Researcher: The binder covers a surface of beta strands, with adjoining loops and a little helix, on a PrcB family protease complex subunit from Flavobacteriaceae.

The target sequence is: MKIILTIFFSFLMSSCPSNNNQETAAMISIYQGSLKGDGSEGFAKQNIVINSSAEWQDFLAKTTVDNQFKDAIDFSKKTVLVAIDSKRNTGGFSIEVSEIIKKEGKFQVTISSEGPKPTDMVTMSLTQPIHIVKINKTSKEIVFVTK

The starting minibinder, 94 residues long, is: QNFEVEDEEVGVRKVKADNGKDIQLDAYLVRQLDENDPNKIIKTTYVVRVKRDGKDVTQVEFEDIEPPEDGKPTKEHWDYIIKQAKKALEPLVQ

The two are predicted to dock like this:
């Protein structure tokens, strides 16, 4: 699968375009880090589409991640995508919305996760990696592809 | 980095949320291929898209289910998927 990157969406992005007959969608990262990871927040390994302020406020109320991403979002112009990894017994894990391809009237959203290398020193703490991005408002079907 | 994922729709169910609204579960069998060998399957999971009022709400990955030979969820798989999908909706309140 190939990524098409339009220069007009990426004045803040690096110069790494991949071109095909597919159109990529611009995204802005809101937060990348970890939820509490002890089960108290109640999230599974799941991806979430948020299209309204009410949904956004409900999501925020369930998280313990502080005000880093609580700025108002104009949901007349934006859609928020959330990628949530499994709960983990250590640090060193991450999850990323790595690619969004507009294809045949759908958005295909690639979710990538990484763990620590066998030789990495990691914290012995509960974590649940998360990545939150915003894209231009869409009513199109969103299909998550998990790696 | 190129990677390939194959997916296949393997079933649909409707359930009632706690608030009485219908939700729809679309199950997919998803295969992650080795980035260096497209003939090697690294991981097979069920992924379930959860819809309410025709709109995607969330998508849940089930790494703890072993698909049967034909790839279709059994009754027991569906019972578990439904239970876990309802649990995944709890933090998303409607």
């Amino acid at each position: 699968m190939k990524i098409i990157l339009t220069i007009f969406f990426s004045f803040l992005m690096s110069s790494c375009p991949s071109n095909n007959n597919q159109e990529t969608a611009a995204m802005i990262s809101i937060y990348q880090g970890s939820l509490k990871g002890d089960g108290s927040e109640g999230f599974a390994k799941q991806n979430i589409v948020i299209n309204s302020s009410a949904e956004w406020q409900d999501f925020l109320a369930k998280t313990t991640v502080d005000n880093q991403f609580k700025d108002a979002i104009d949901f007349s112009k934006k859609t928020v995508l959330v990628a949530i990894d499994s709960k983990r017994n250590t640090g060193g894990f991450s999850i990323e919305v790595s690619e969004i391809i507009k294809k045949e009237g759908k958005f295909q959203v690639t979710i990538s996760s990484e763990g620590p290398k066998p030789t990495d020193m990691v914290t012995m703490s509960l974590t649940q990696p998360i990545h939150i991005v915003k894209i231009n408002k869409t009513s199109k079907e969103i299909v998550f592809v998990t790696k | 980095q190129n990677f390939e994922v194959e997916d296949e729709e393997v079933g649909v169910r409707k359930v009632k949320a706690d608030n009485g609204k219908d939700i729809q579960l679309d199950a997919y069998l998803v295969r992650q291929l080795d980035e260096n060998d497209p003939n090697k399957i690294i991981k097979t999971t069920y992924v379930v898209r959860v819809k309410r009022d025709g709109k995607d709400v969330t998508q849940v990955e089930f790494e703890d289910i072993e698909p049967p030979e034909d790839g279709k969820p059994t009754k027991e798989h569906w019972d578990y998927i439904i239970k876990q999908a309802k649990k995944a909706l709890e933090p998303l309140v409607q």

How do they meet?

Modeller: Every structure and binding outcome here is computed rather than measured. The binder's fourth strand pairs with the target's backbone at Lys45, Asn47 and Val49. Its helix rests against target Phe43, Ile48 and Lys62, while its first strand reaches target Val145.

Researcher: Does the double mutant R49S and E61P show enhanced affinity over the start?

Modeller: Yes, predicted affinity is greatly enhanced, and both mutations carry forward. In the binder's third strand, Ser49 gives up arginine's packing and salt bridge with target Glu141. In the fourth, Pro61 still leans on target Lys45 but loses glutamate's salt bridge and backbone hydrogen bond there. The binder shifts, its Val5 reaching target Lys103 and Gln108, and its Asp7 forming a salt bridge with target Lys106. This mutant alone cannot separate the two mutations' effects.

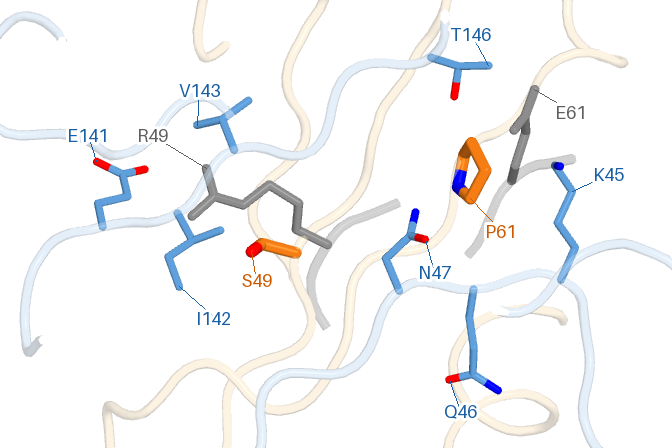
R49S and E61P near target Glu141 and Lys45, with old side chains gray, new ones orange and target residues blue. Here and below, any dashes link polar atoms that lie close in one sampled model; some don't hold up in repeat predictions, and the text doesn't count them.

Researcher: After E4Q, does binding go down?

Modeller: Yes, predicted binding drops sharply, with no reliable placement of the binder. Its first-strand Glu4 has no lasting target contact, so the contacts don't explain why removing this charge matters.

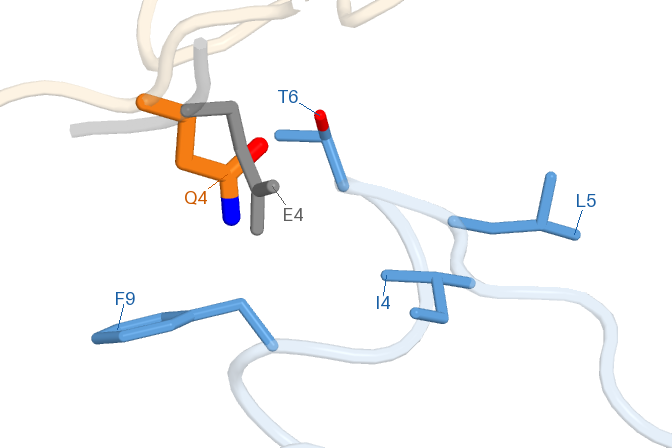
E4Q overlaid on the earlier pose, near target Ile4, Leu5, Thr6 and Phe9.

Researcher: Is T58L favourable or unfavourable?

Modeller: Strongly unfavourable in the prediction, which leaves the docking uncertain. Binder Thr58, in the fourth strand, hydrogen-bonds to target Gln46 and the Asn47 backbone while lying against Ile48. Leucine is bulkier and lacks a hydroxyl, so it probably suits this polar spot poorly.

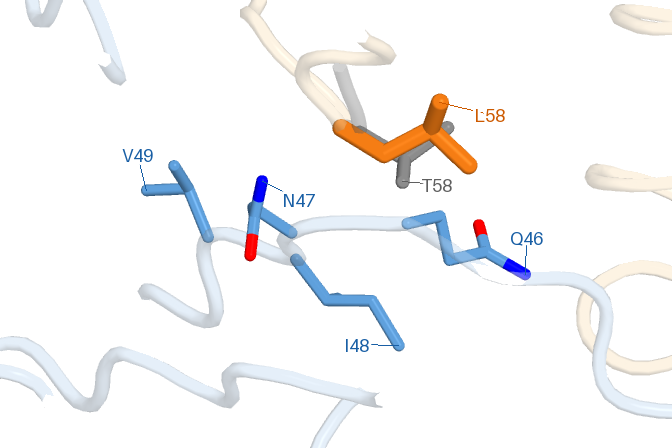
T58L overlaid on the earlier pose, beside target Gln46, Asn47 and Ile48.

Researcher: Could you say whether K43T is a favourable change?

Modeller: No, it is predicted to be much worse, with no dependable complex. Lys43, in the binder's third strand, only grazes target Thr146. Threonine may be too short to reach it, though that hardly explains so large a loss.

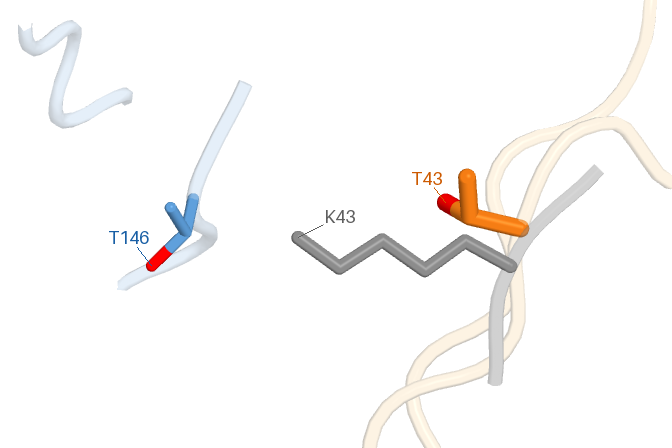
K43T overlaid on the earlier pose, beside target Thr146.

Researcher: Does K43Y enhance affinity over the best design so far?

Modeller: No, modelled affinity is greatly diminished and the placement doubtful. Neither a small side chain nor an aromatic one substitutes for lysine near target Thr146, suggesting that its charge or flexibility matters.

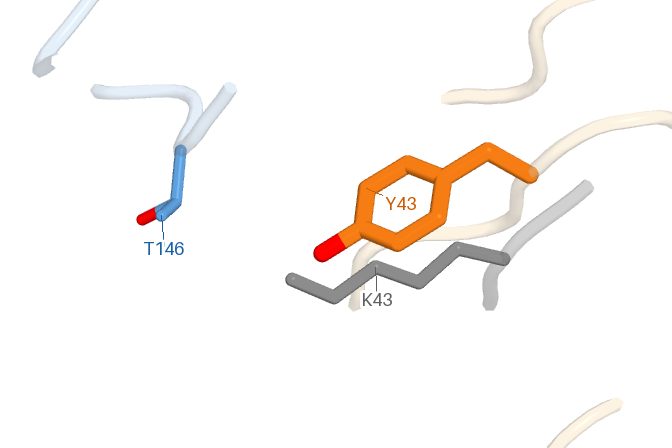
K43Y overlaid on the earlier pose, beside target Thr146.

Researcher: Does binding fall with V47R?

Modeller: Yes, predicted binding falls steeply, and no clear arrangement emerges. Val47, in the binder's third strand, brushes target Phe144. A long, charged arginine may fit badly where a compact, strand-favouring valine sits.

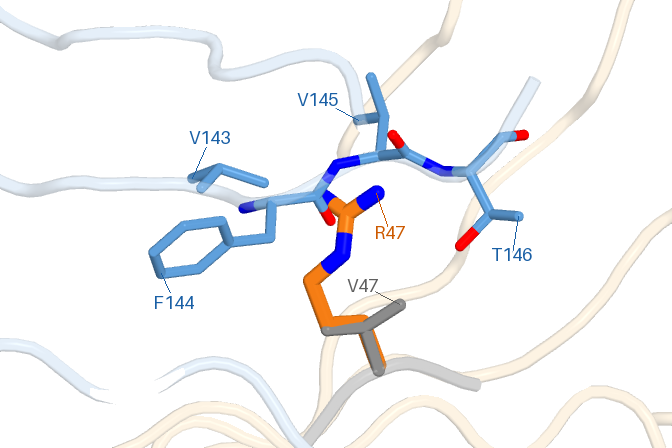
V47R overlaid on the earlier pose, near target Val143, Phe144 and Val145.

Researcher: Does Y28N help or harm binding?

Modeller: It harms predicted binding greatly, leaving the binder's position unresolved. Its second-strand Tyr28 hydrogen-bonds to target Glu141. Asparagine can donate hydrogen bonds too, but probably cannot span that distance.

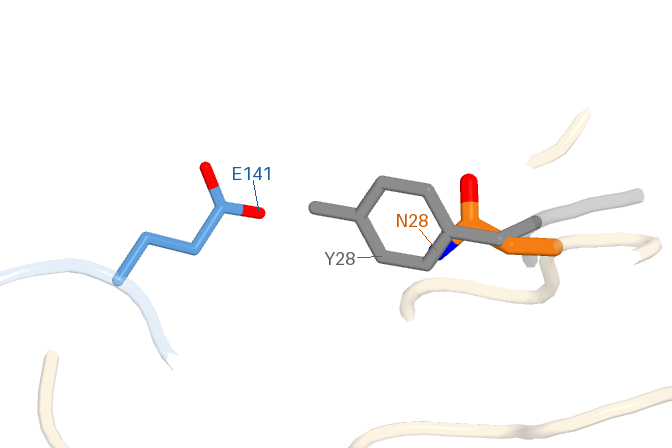
Y28N overlaid on the earlier pose, beside target Glu141.

Researcher: Is Q59H a favourable mutation?

Modeller: No, it is computed to be highly unfavourable, without a trustworthy pose. Gln59, in the binder's fourth strand, pairs backbones with target Asn47, hydrogen-bonds to the target backbone at Ile142 and Phe144, and rests against Phe144. Histidine's rigid ring probably cannot reproduce the amide's bonding geometry.

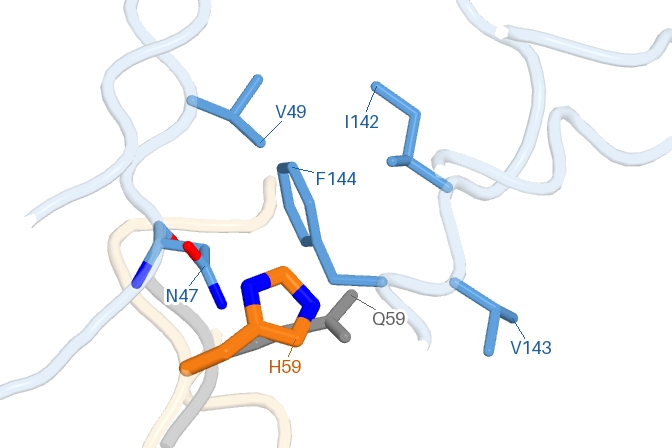
Q59H overlaid on the earlier pose, among target Asn47, Ile142 and Phe144.

Researcher: Does the Q1F mutant show higher affinity?

Modeller: No, expected affinity is far lower and the docking unreliable. Gln1, at the binder's tip, merely skims target Glu99 and Ile101. Those faint contacts don't explain the cost of an aromatic ring here.

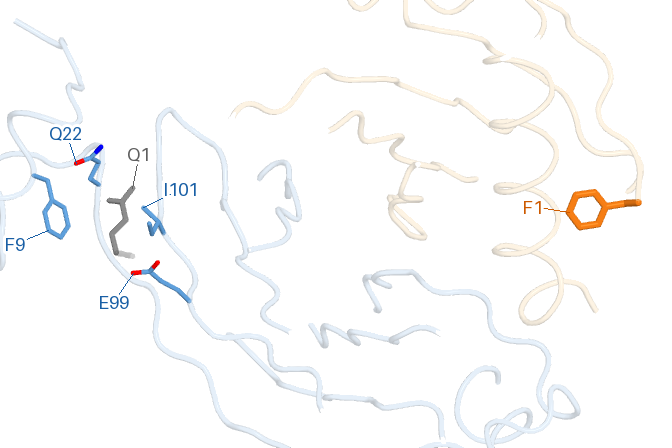
Q1F overlaid on the earlier pose, near target Glu99 and Ile101.

Researcher: After V47L, does binding weaken?

Modeller: Yes, predicted binding weakens severely, with no settled placement. Leucine keeps this binder position hydrophobic beside target Phe144, so charge alone seems an insufficient explanation for V47R. Both replacements are longer than valine and lack its beta branching, which suggests that shape matters.

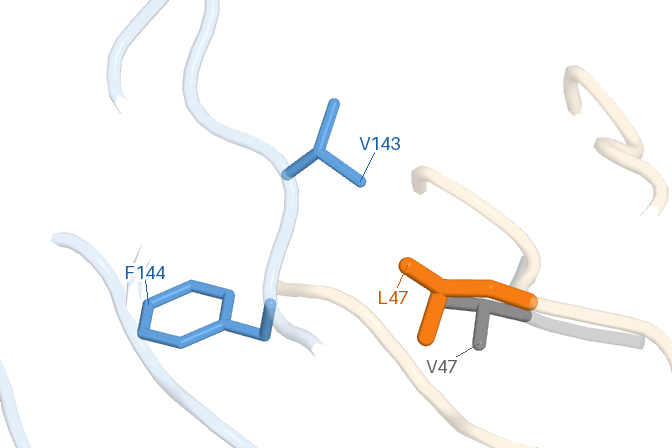
V47L overlaid on the earlier pose, beside target Val143 and Phe144.

Researcher: Are D7I and L92V together favourable or unfavourable?

Modeller: Very unfavourable as modelled, and the complex is uncertain. Isoleucine cannot keep binder Asp7's salt bridge to target Lys106, and valine shortens Leu92, the binder helix residue lying against target Ile48. Either or both could be responsible.

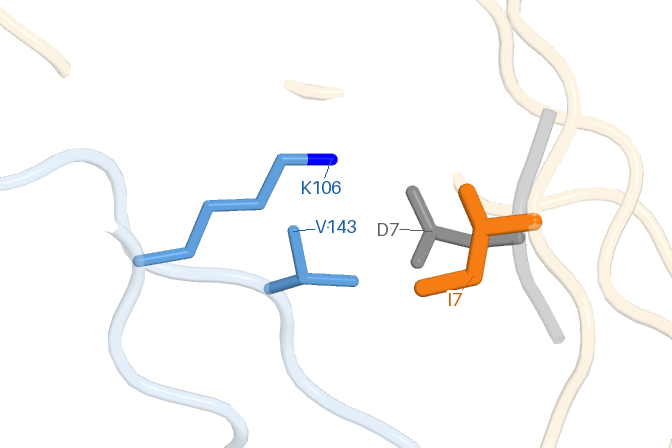
D7I overlaid on the earlier pose, near target Lys106 and Val143.

Researcher: Would you call Q32E with V47I favourable?

Modeller: No, the prediction is much worse, with no convincing pose. Binder Gln32, in the second strand, lightly meets target Thr146, as binder Val47 does target Phe144. One mutation adds charge and the other bulk, and their effects cannot be separated.

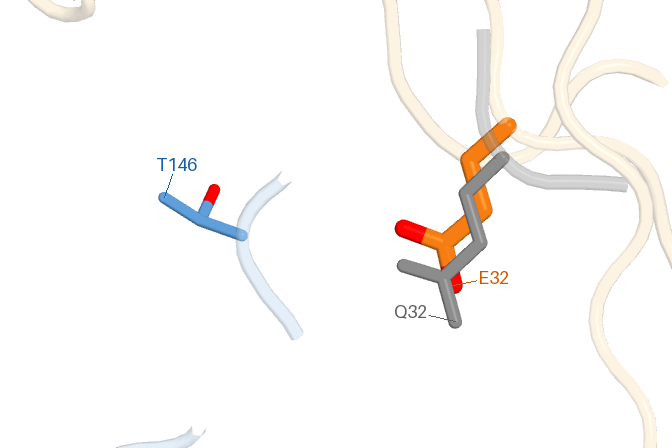
Q32E beside target Thr146.

Researcher: Does P61E enhance affinity over the best design so far?

Modeller: Yes, predicted affinity is enhanced, and the mutation is kept. Binder Pro61 rests on target Lys45, whereas the restored glutamate hydrogen-bonds to target Thr146. That bond may help, as may removing proline from a strand. Only R49S now differs from the start, so it earns the credit for the net gain.

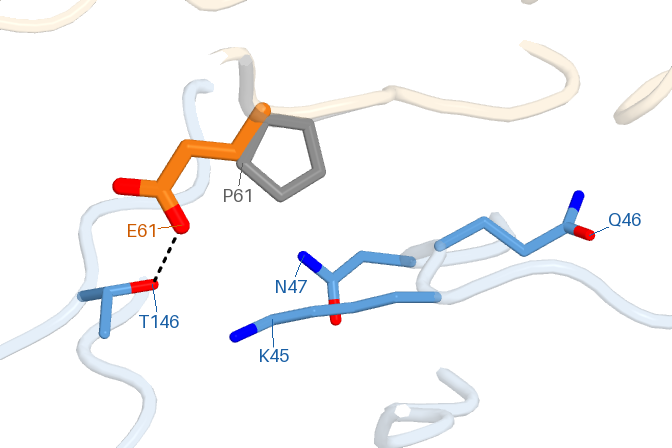
P61E near target Lys45 and Thr146.

Researcher: Does binding go down with E61K?

Modeller: Yes, computed binding goes far down and the placement becomes unclear. Unlike binder Glu61, lysine's side chain cannot accept a hydrogen bond from target Thr146, and nearby target Lys45 may repel it.

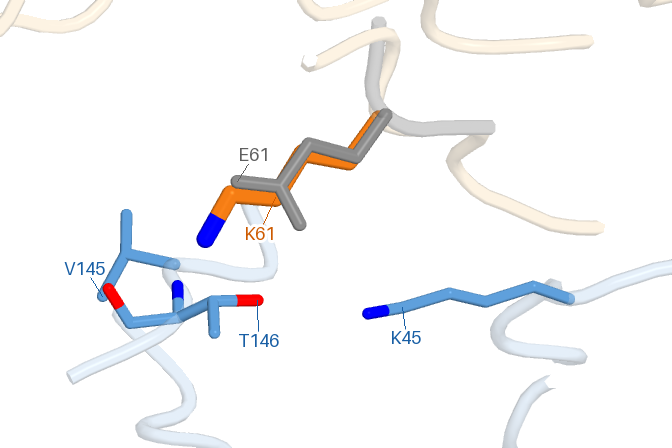
E61K overlaid on the earlier pose, near target Lys45 and Thr146.

Researcher: Is D7I alone favourable or unfavourable?

Modeller: Favourable in the prediction, making this the best design so far. Binder Ile7 trades aspartate's salt bridge for packing against target Gln108 and Val143. Binder Glu9 takes over the bridge to target Lys106, although binder Val5 leaves target Val145. Added hydrophobic contact with the charge still paired plausibly explains the gain. This casts suspicion on L92V in the earlier pair, though that mutant also carries Pro61.

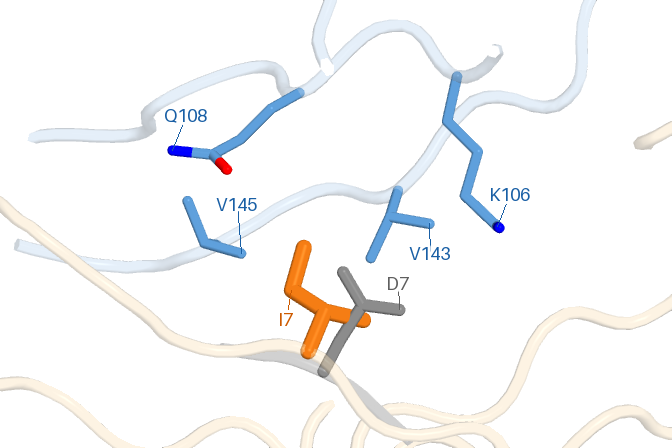
D7I among target Lys106, Gln108 and Val143.

Researcher: Does E9L lower binding?

Modeller: No, predicted binding stays about level, so the binder keeps Glu9. Leucine at this first-strand position makes no lasting target contact. Losing the salt bridge to target Lys106 may be offset by relieving repulsion from target Glu141.

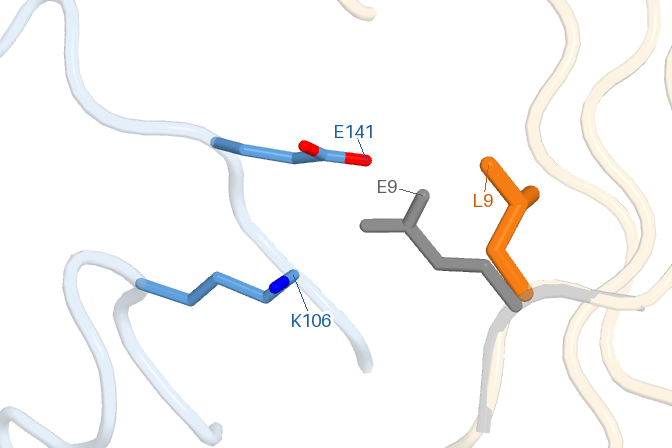
E9L near target Lys106 and Glu141.

Researcher: Is I7W a favourable change?

Modeller: It looks neutral in the prediction, so binder Ile7 stays. Tryptophan keeps the contact with target Val143, spreads onto Lys103 and Lys106, and hydrogen-bonds to Gln108. Binder Val5 regains target Val145, but binder Glu9 loses both its salt bridge and its like-charge neighbour. The gains and losses seem to cancel.

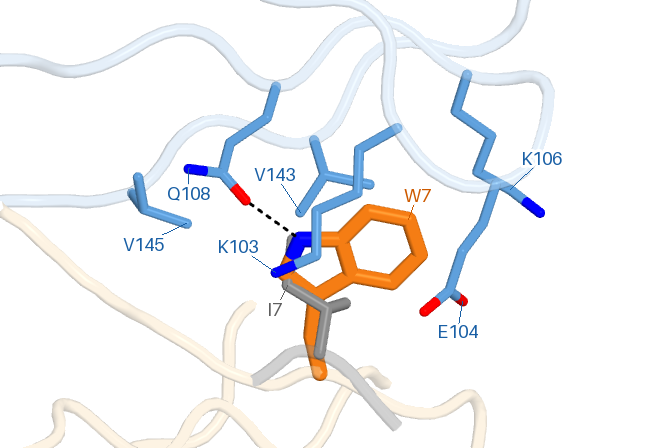
I7W among target Lys103, Lys106, Gln108 and Val143.

Researcher: Which design is best overall?

Modeller: The one carrying D7I and R49S, predicted to bind far better than the start. Its sequence is: QNFEVEIEEVGVRKVKADNGKDIQLDAYLVRQLDENDPNKIIKTTYVVSVKRDGKDVTQVEFEDIEPPEDGKPTKEHWDYIIKQAKKALEPLVQ

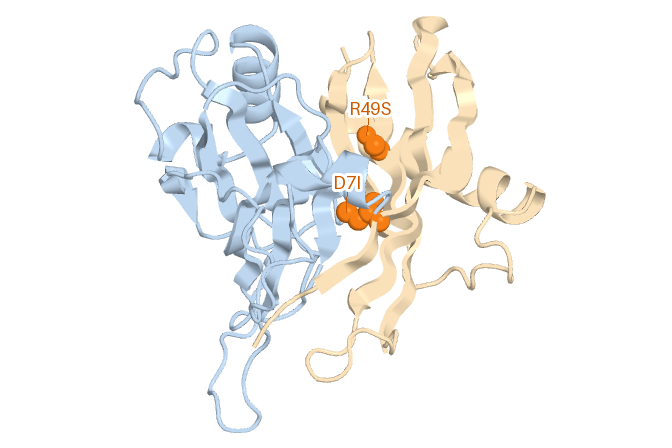
The whole final complex, with the target pale blue, the binder pale orange and the side chains changed by D7I and R49S as orange spheres.

Researcher: What does this target want from a binder?

Modeller: The predictions favour a strand paired with target Asn47 and Val49 through binder Gln59 and Val57. Polar side chains support it: binder Thr58 for target Gln46, Gln59 for the target backbone, Glu61 for target Thr146 and Tyr28 for target Glu141. They also favour serine over arginine at binder position 49, and isoleucine or tryptophan at position 7, against target Val143. Binder Phe3, Val30, Pro91 and Leu92 supply further nonpolar packing.

Within the binder, they argue against proline or lysine at 61, larger residues at 47, and the replacements tried for Tyr28, Thr58 and Gln59. They favour keeping Lys43, which hydrogen-bonds to the backbone of target Thr146 in the final design, along with binder Gln1 and Glu4, whose importance the contacts leave unexplained.